Antibody Mutations at the Surface of Virulence-Associated Protein D

The target is virulence-associated protein D from Neisseriaceae, whose residues carry no prefix: MYGITFELDKSDLQMFYSQGASEAYAEIAQILQPFGFTGVGNTYLCKQGNLANMMAAVEALKKQSWFSSSVRNMETFRVAEWVDLTDFVRA

The starting antibody Fv has heavy (H:) and light (L:) chains, each numbered sequentially: VH: EVQLVESGGGLVQPGGSLRLSCAASGFTFSSYSMHWVRQAPGKGLEWVAGINIKVGATYYADSVKGRFTISADTSKNTAYLQMNSLRAEDTAVYYCARGEKKNAPLFAYWGQGTLVTVSS VL: DIQMTQSPSSLSASVGDRVTITCRASQDINNRLAWYQQKPGKAPKLLISWKNKLQSGVPSRFSGSGSGTDFTLTISSLQPEDFATYYCQQISSKSITFGQGTKVEIK

The two are predicted to dock like this:
Amino acid sequence: MYGITFELDKSDLQMFYSQGASEAYAEIAQILQPFGFTGVGNTYLCKQGNLANMMAAVEALKKQSWFSSSVRNMETFRVAEWVDLTDFVRA
Amino acid sequence: EVQLVESGGGLVQPGGSLRLSCAASGFTFSSYSMHWVRQAPGKGLEWVAGINIKVGATYYADSVKGRFTISADTSKNTAYLQMNSLRAEDTAVYYCARGEKKNAPLFAYWGQGTLVTVSS
Amino acid sequence: DIQMTQSPSSLSASVGDRVTITCRASQDINNRLAWYQQKPGKAPKLLISWKNKLQSGVPSRFSGSGSGTDFTLTISSLQPEDFATYYCQQISSKSITFGQGTKVEIK
């Protein structure tokens, strides 16, 4: 399981993307969805992906000029264990 | 159809002030960035200022920072350039231009320009 | 600021000639380059974005190429309506800059 995380510079994003931040993050979600990445805000996970799939997703984001012009950092990580605690905390 | 119409150009003395307007029509005004680009007589293009209308963020070339202010009034679909402390080197045709949604500041749409002359 | 240097500053060519105009950036601009055409008394017209993407309605005789800091606009067969001044523009930074222009004159 691979994850990606990134941070966008607000001033750069507002210069290169004429909508608001919520529209930008919605577009990022749309771009990543075909590669099996799901998430919230700046962190996405692919439970059934490999390294090649993760790099293809990263390349798709890189091709968006407004993303590439706005990114401050971008990192990948491997998730050793992922556990859903929703029912536990609701109880 | 997209239309941009500048107005407010004229003759002004050094140290004076002038406000340019860019009336926009044919598109959702708040969905795009608006920019001012100037061209001194016989010279090239110089980007001056830009505004992301949706969030209100503004950007300036170093040559005008502190003297010029870009703004927008969404109720009038109009962008403005307030020019203060004008100098002879500010003499130019001033164009307004609309940036693209995902590649602002790419300028596919321009106004006709308005002439500003700074002279004693 | 990223400085954009065009060459030549002017050129003369005949109808049918292949014309090339170069633009050099003071640093890598990651293909974030546009080309504009401006005819006397008119506003500029966007021809090419992202180094090589032709705008709608622009004739296919116009093309762009390059990478890194060095970019080229090519007109494969010059037409009488191509008499104009051409500008490159970088959009890599928040401080937008244009080249100084290249005037193309018909012989």

However plausible they seem, all the structures and binding effects here are predictions, not measurements.

What happens with N to R at position H:52 and K to R at position H:101?

Result: The variant is a far poorer predicted binder, with no reliable placement on the target. In the parent, H:N52 in CDR-H2 hydrogen-bonds to the backbone of Q14 and Y17, while H:K101 in CDR-H3 bonds to S18 through its own backbone. A long arginine probably cannot reproduce asparagine's close fit, though either mutation could be responsible.

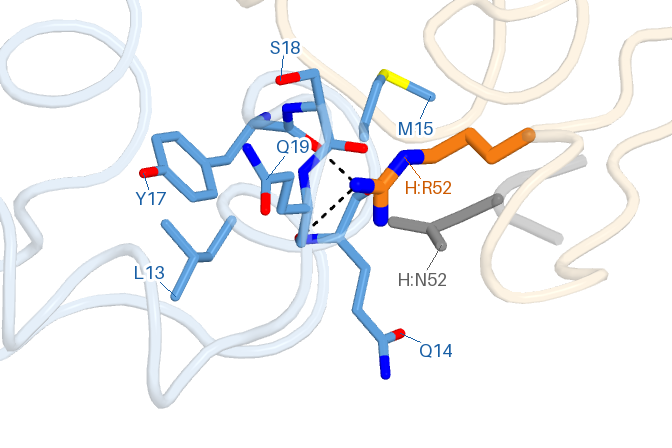
N to R at H:52 near Q14 and Y17, with the old side chain gray, the new one orange and target residues blue. Here and below, any dashes link polar atoms that lie close in one sampled model; the text goes by what most predictions agree on, which may be fewer bonds.

How about K to E at position H:54, K to S at position H:101 and I to F at position L:91?

Result: This variant comes out far behind in the prediction, and its binding mode is uncertain. H:K54 forms a salt bridge with E23, so glutamate there would set like charges together. That is a plausible cause, but the variant also alters H:K101 at S18 and enlarges L:I91 at the edge of F16.

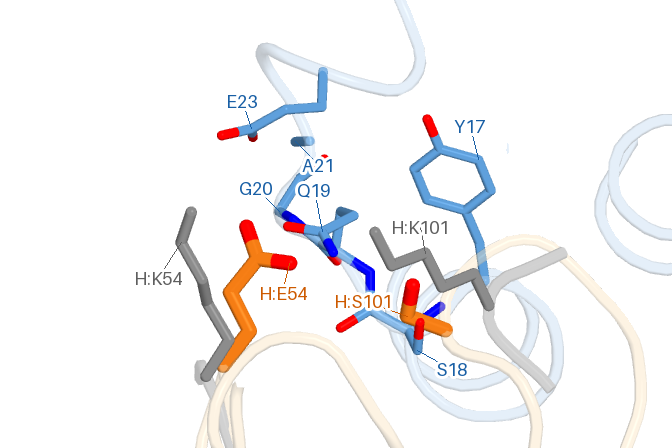
K to E at H:54 and K to S at H:101, overlaid on the parent's pose near S18 and E23.

What follows from Y to K at position H:32 and K to T at position H:102?

Result: The pair is predicted to be deleterious, and no dependable complex emerges. H:Y32 only grazes S18, whereas H:K102 lies against Y17, E27 and W66 and pairs its charge with E27. Threonine has neither the reach nor the charge, which may explain the loss.

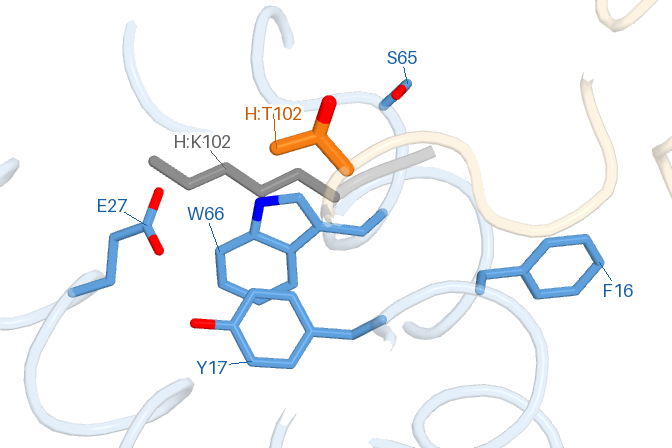
K to T at H:102 near Y17, E27 and W66.

And K to Y at position H:102, together with I to V at position L:91?

Result: The variant is inferior by the score, again without a trustworthy pose. Valine trims a side chain that hardly meets F16. Tyrosine offers bulk for Y17 and W66 but no charge for E27. Both replacements of H:K102 thus suggest a preference for a flexible cation, although neither is tested alone.

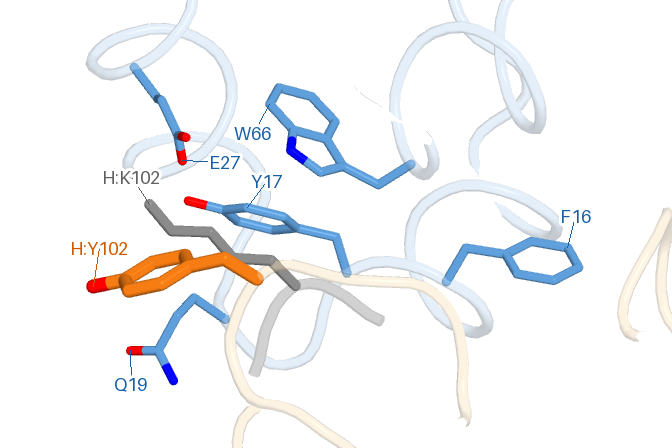
K to Y at H:102 near Y17, E27 and W66.

What do A to E at position H:104 and K to D at position L:94 do?

Result: Predicted binding falls sharply, and the antibody cannot be placed with confidence. L:K94 in CDR-L3 rests on S11, D12 and M15 and makes a salt bridge with D12, which aspartate would be expected to repel. Glutamate at H:104 also brings charge to where alanine skims the nonpolar M15 and F16.

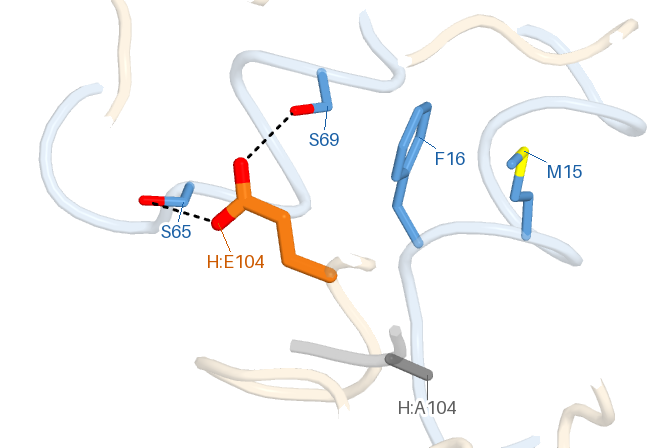
A to E at H:104 near M15 and F16.

Consider S to P at position H:33 and N to S at position H:103. Does the prediction move?

Result: The pair is predicted to be neutral, and the parent stays. Proline, like serine, only brushes S18. H:103 trades a hydrogen bond to S65 for a backbone bond with F16. The salt bridge from H:K54 to E23 and the packing of L:K94 on S11 disappear at no net cost, hinting that neither is essential.

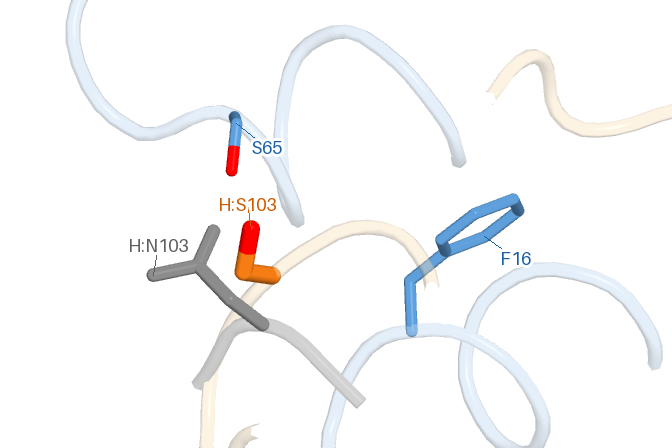
N to S at H:103 near F16 and S65.

What of S to H at position H:33, K to W at position H:54 and Y to F at position H:59?

Result: This is a better predicted binder, and it becomes the parent. Where serine scarcely reached S18, H:H33 in CDR-H1 packs against M15, Y17 and S18 and hydrogen-bonds to the backbone of Q14 and Y17. Its polar ring seems well suited to the place where the target's helix opens into a loop.

H:W54 replaces the salt bridge with packing on Q19 and E23 and a hydrogen bond to E23. H:F59 still covers Q14 and M15, but lacks tyrosine's bonds to the backbone of S11 and M15. Elsewhere, H:N52 gains a bond to the Q19 backbone, H:S31 loses its bonds to S18 and Q19, and H:K102 stops packing on E27. The credit belongs to the three mutations as a set.

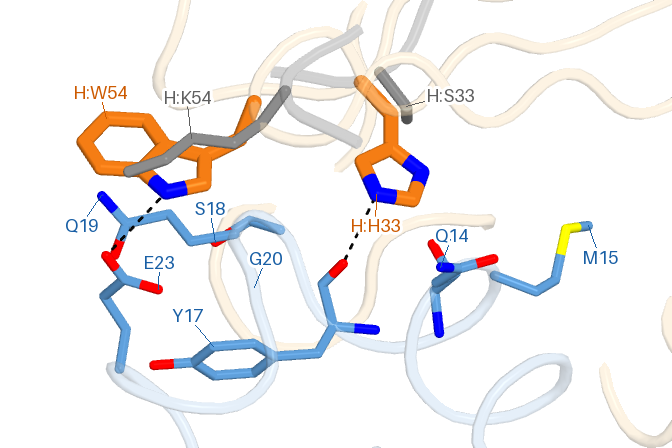
K to W at H:54 and S to H at H:33 near Q14, Y17, S18, Q19 and E23.

How do V to I at position H:55 and A to L at position H:57 fare?

Result: They come out behind in the prediction. Both CDR-H2 positions pack on Q14 before and after, so the added bulk finds no new partner. H:H33 loses its bond to Q14 and its packing on Y17, while L:R32 loses a bond to S68 and gains packing on S69. The larger side chains may nudge the antibody out of its seat.

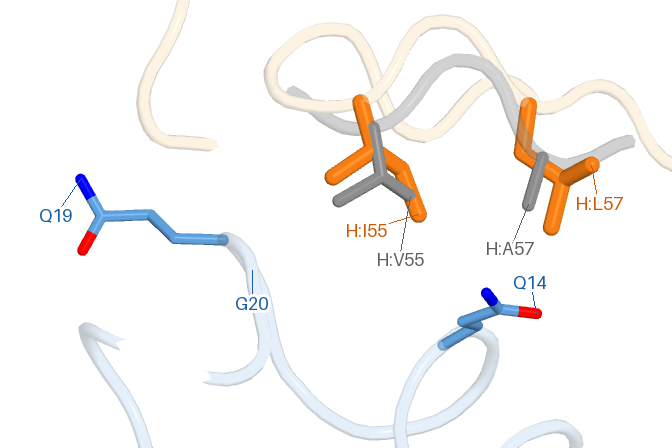
V to I at H:55 and A to L at H:57 near Q14.

What is the effect of A to F at position H:104 with S to T at position L:93?

Result: The variant is a poorer predicted binder. In this parent, H:A104 packs on F16 and shares a backbone hydrogen bond with it. Phenylalanine makes its contacts with S65 instead, and H:K102 loses its backbone bond to S65. Since L:93 remains marginal to F16, the likelier explanation is that the ring does not fit in alanine's place.

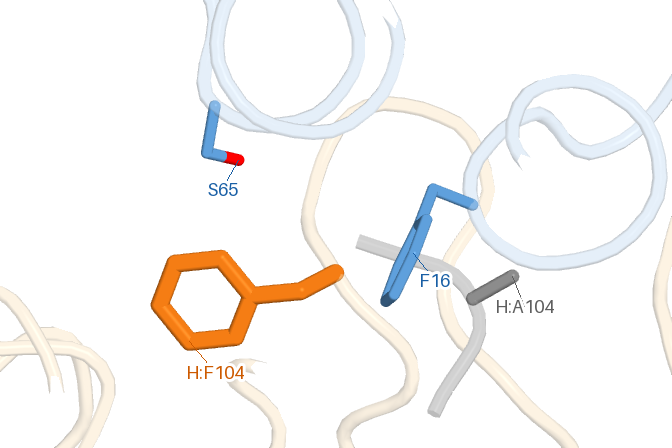
A to F at H:104 near F16 and S65, with the parent overlaid on the variant's pose.

Take S to T at position H:31 and W to Q at position L:50. Where does that leave the design?

Result: It is superior by the score, and both mutations are carried forward. H:S31 was barely in reach of S18 and Q19, whereas threonine, with its extra methyl group, packs on Q19. In CDR-L2, glutamine hydrogen-bonds to S65 where tryptophan only leaned on it, a sensible match for a polar residue. Either change could supply the gain.

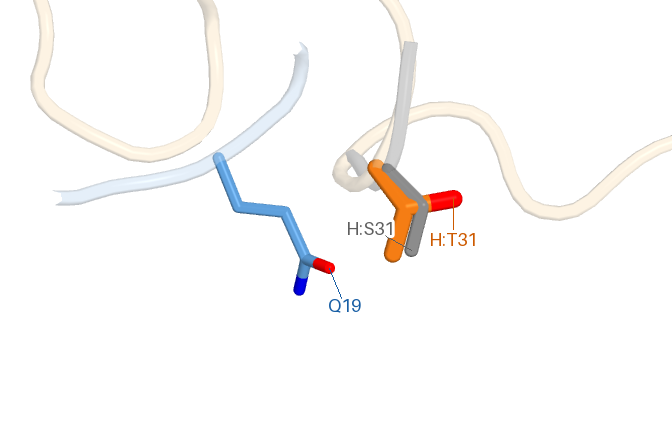
S to T at H:31 beside Q19.

What comes of W to Y at position H:54, V to Y at position H:55 and S to H at position L:93?

Result: The set is predicted to be strongly deleterious. H:Y54 packs on G20, giving up tryptophan's hold on Q19 and E23. H:Y55 keeps Q14 and adds G20 and a bond to the A21 backbone, while L:93 stays peripheral. H:T31 and H:N52 also lose their contacts with Q19. New bonds to S18 from H:T31 and H:K101 apparently cannot make up for releasing Q19 and E23.

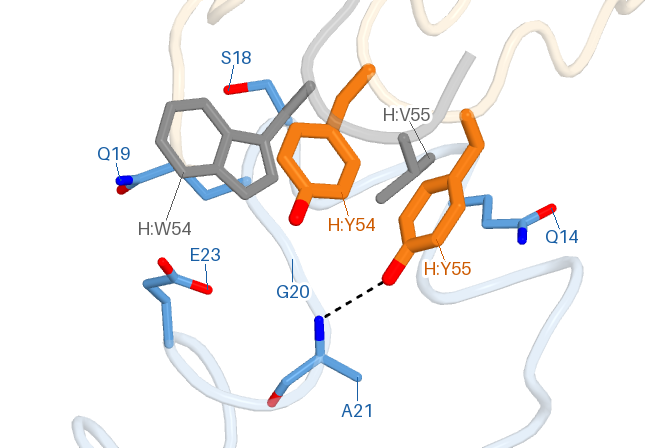
W to Y at H:54 and V to Y at H:55 near Q14, Q19, G20, A21 and E23.

What if H to Y at position H:35 accompanies A to L at position H:57?

Result: The variant is far inferior by the score. Either residue at H:35 only grazes M15, and H:57 still packs on Q14. Yet H:H33 and H:F59 lose contacts with Q14, and L:R32 loses a bond to the S68 backbone. Both variants with H:L57 break the bond from H:H33 to Q14, which casts suspicion on leucine without isolating it.

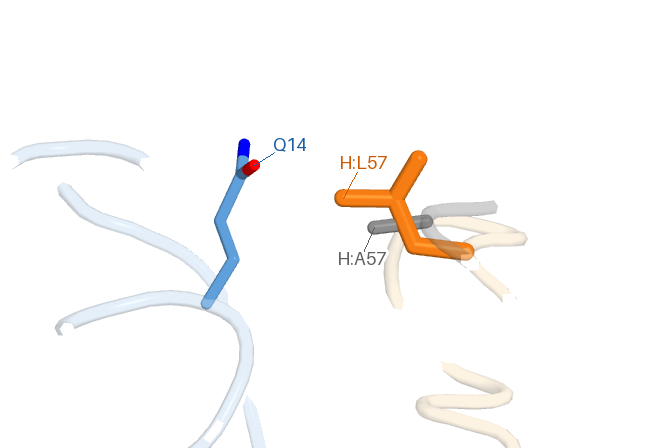
A to L at H:57 beside Q14.

How does the prediction respond to N to F at position H:52 and N to E at position H:103?

Result: The variant lands far behind, with no credible pose. H:N52 bonds to the backbone of Q14, Y17 and Q19, which a phenylalanine side chain cannot do. Glutamate adds length and charge where H:N103 rests on S65 and may contribute. Still, both large replacements at H:52 accompany steep losses, suggesting a need for a compact amide.

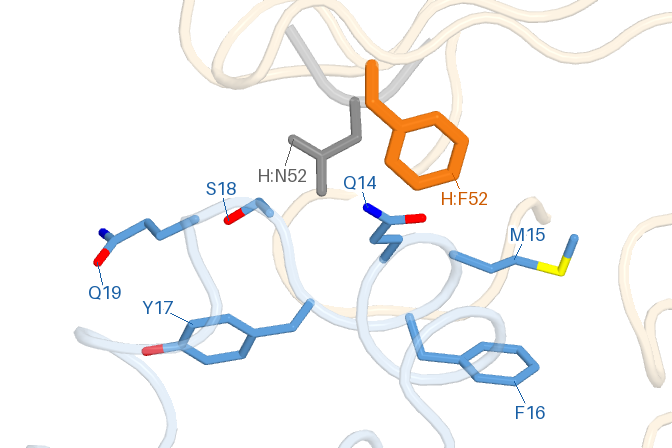
N to F at H:52 near Q14, Y17 and Q19.

Do F to Y at position H:59 and P to T at position H:105 make a difference?

Result: The variant is level with the parent by the score and is not kept. H:Y59 retains M15 but loses Q14, while H:T105 adds M15 to proline's packing on F16. CDR-H3 gains bonds to S65 and W66, but contacts with Q14, Y17 and S18 are lost elsewhere. The gains and losses seem to cancel.

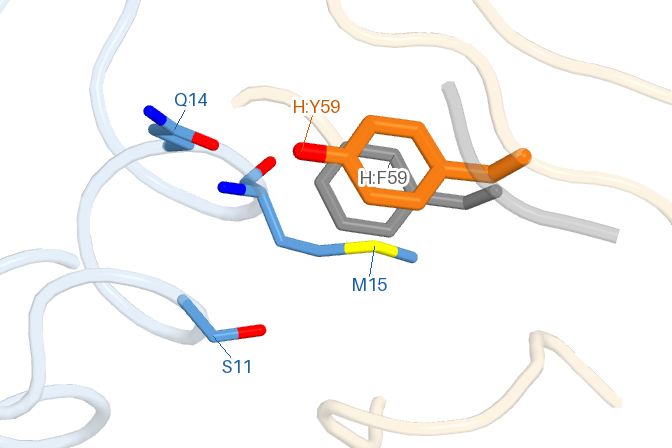
F to Y at H:59 near S11, Q14 and M15.

What about N to D at position H:103 and S to D at position L:92?

Result: These mutations are predicted to be neutral, so the parent stands. H:D103 hydrogen-bonds to S65 where asparagine packed against it, and L:92 remains on the fringe of F16. Negative charge therefore appears tolerable at both positions, though the new bond brings no net benefit.

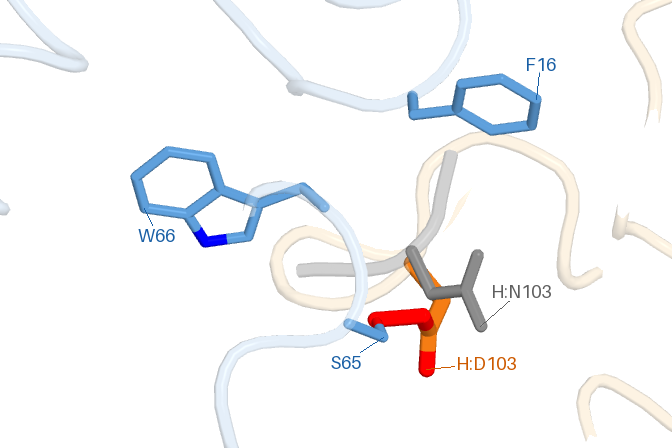
N to D at H:103 near F16, S65 and W66.

What happens with P to A at position H:105 and R to K at position L:32?

Result: The variant comes out ahead in the prediction and becomes the parent. Alanine preserves the packing on F16. In CDR-L1, lysine still lies against S68 and S69, bonding to S68 where arginine bonded to the S68 backbone and to S69. H:H33 gains a bond to the S18 backbone as H:K101 loses one to S18, H:K102 bonds to the W66 backbone, and H:N103 packs on F16. Removing proline may let CDR-H3 settle, but the two mutations cannot be separated.

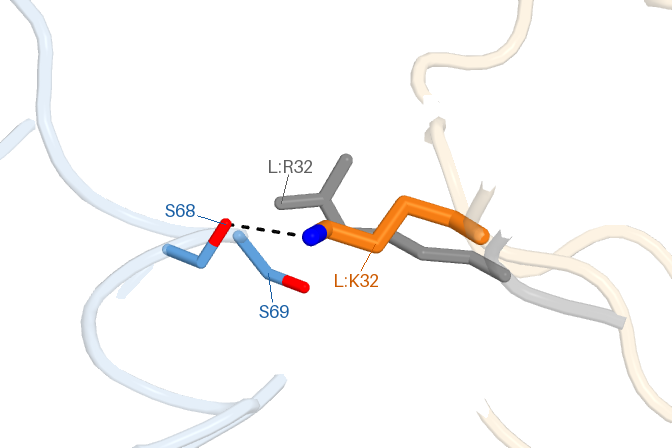
R to K at L:32 near S68 and S69.

This variant is the best overall and a far better predicted binder than the start, with a confidently modelled interface. It carries H:T31, H:H33, H:W54, H:F59, H:A105, L:K32 and L:Q50: VH: EVQLVESGGGLVQPGGSLRLSCAASGFTFSTYHMHWVRQAPGKGLEWVAGINIWVGATFYADSVKGRFTISADTSKNTAYLQMNSLRAEDTAVYYCARGEKKNAALFAYWGQGTLVTVSS VL: DIQMTQSPSSLSASVGDRVTITCRASQDINNKLAWYQQKPGKAPKLLISQKNKLQSGVPSRFSGSGSGTDFTLTISSLQPEDFATYYCQQISSKSITFGQGTKVEIK

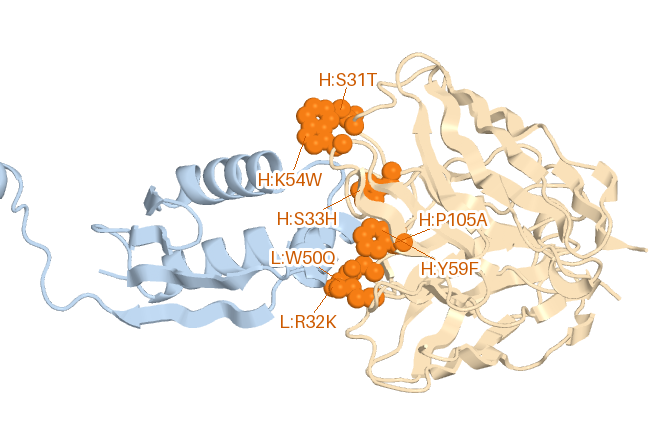
The final complex, with the target pale blue, the binder pale orange and side chains that differ from the start as orange spheres.

So what does this target want from a binder? The predictions favor compact polar side chains, H:H33 and H:N52, that hydrogen-bond to the backbone between Q14 and Q19. Around them, they favor H:W54 on Q19 and E23, H:T31 on Q19, an aromatic H:59 over Q14 and M15, and small residues at H:55 and H:57. F16 appears best served by small side chains at H:104 and H:105. The helix bearing S65, S68 and S69 suits polar partners such as H:N103, L:Q50 and L:K32. Lysine is favored at L:94, opposite D12, and at H:102, although the final model shows only a backbone bond from H:102 to W66.

The predictions argue against acids facing D12 or E23, large replacements for H:N52, and added bulk at H:55, H:57 or H:104. Because the mutations are tested in groups, each preference for a single position remains an inference.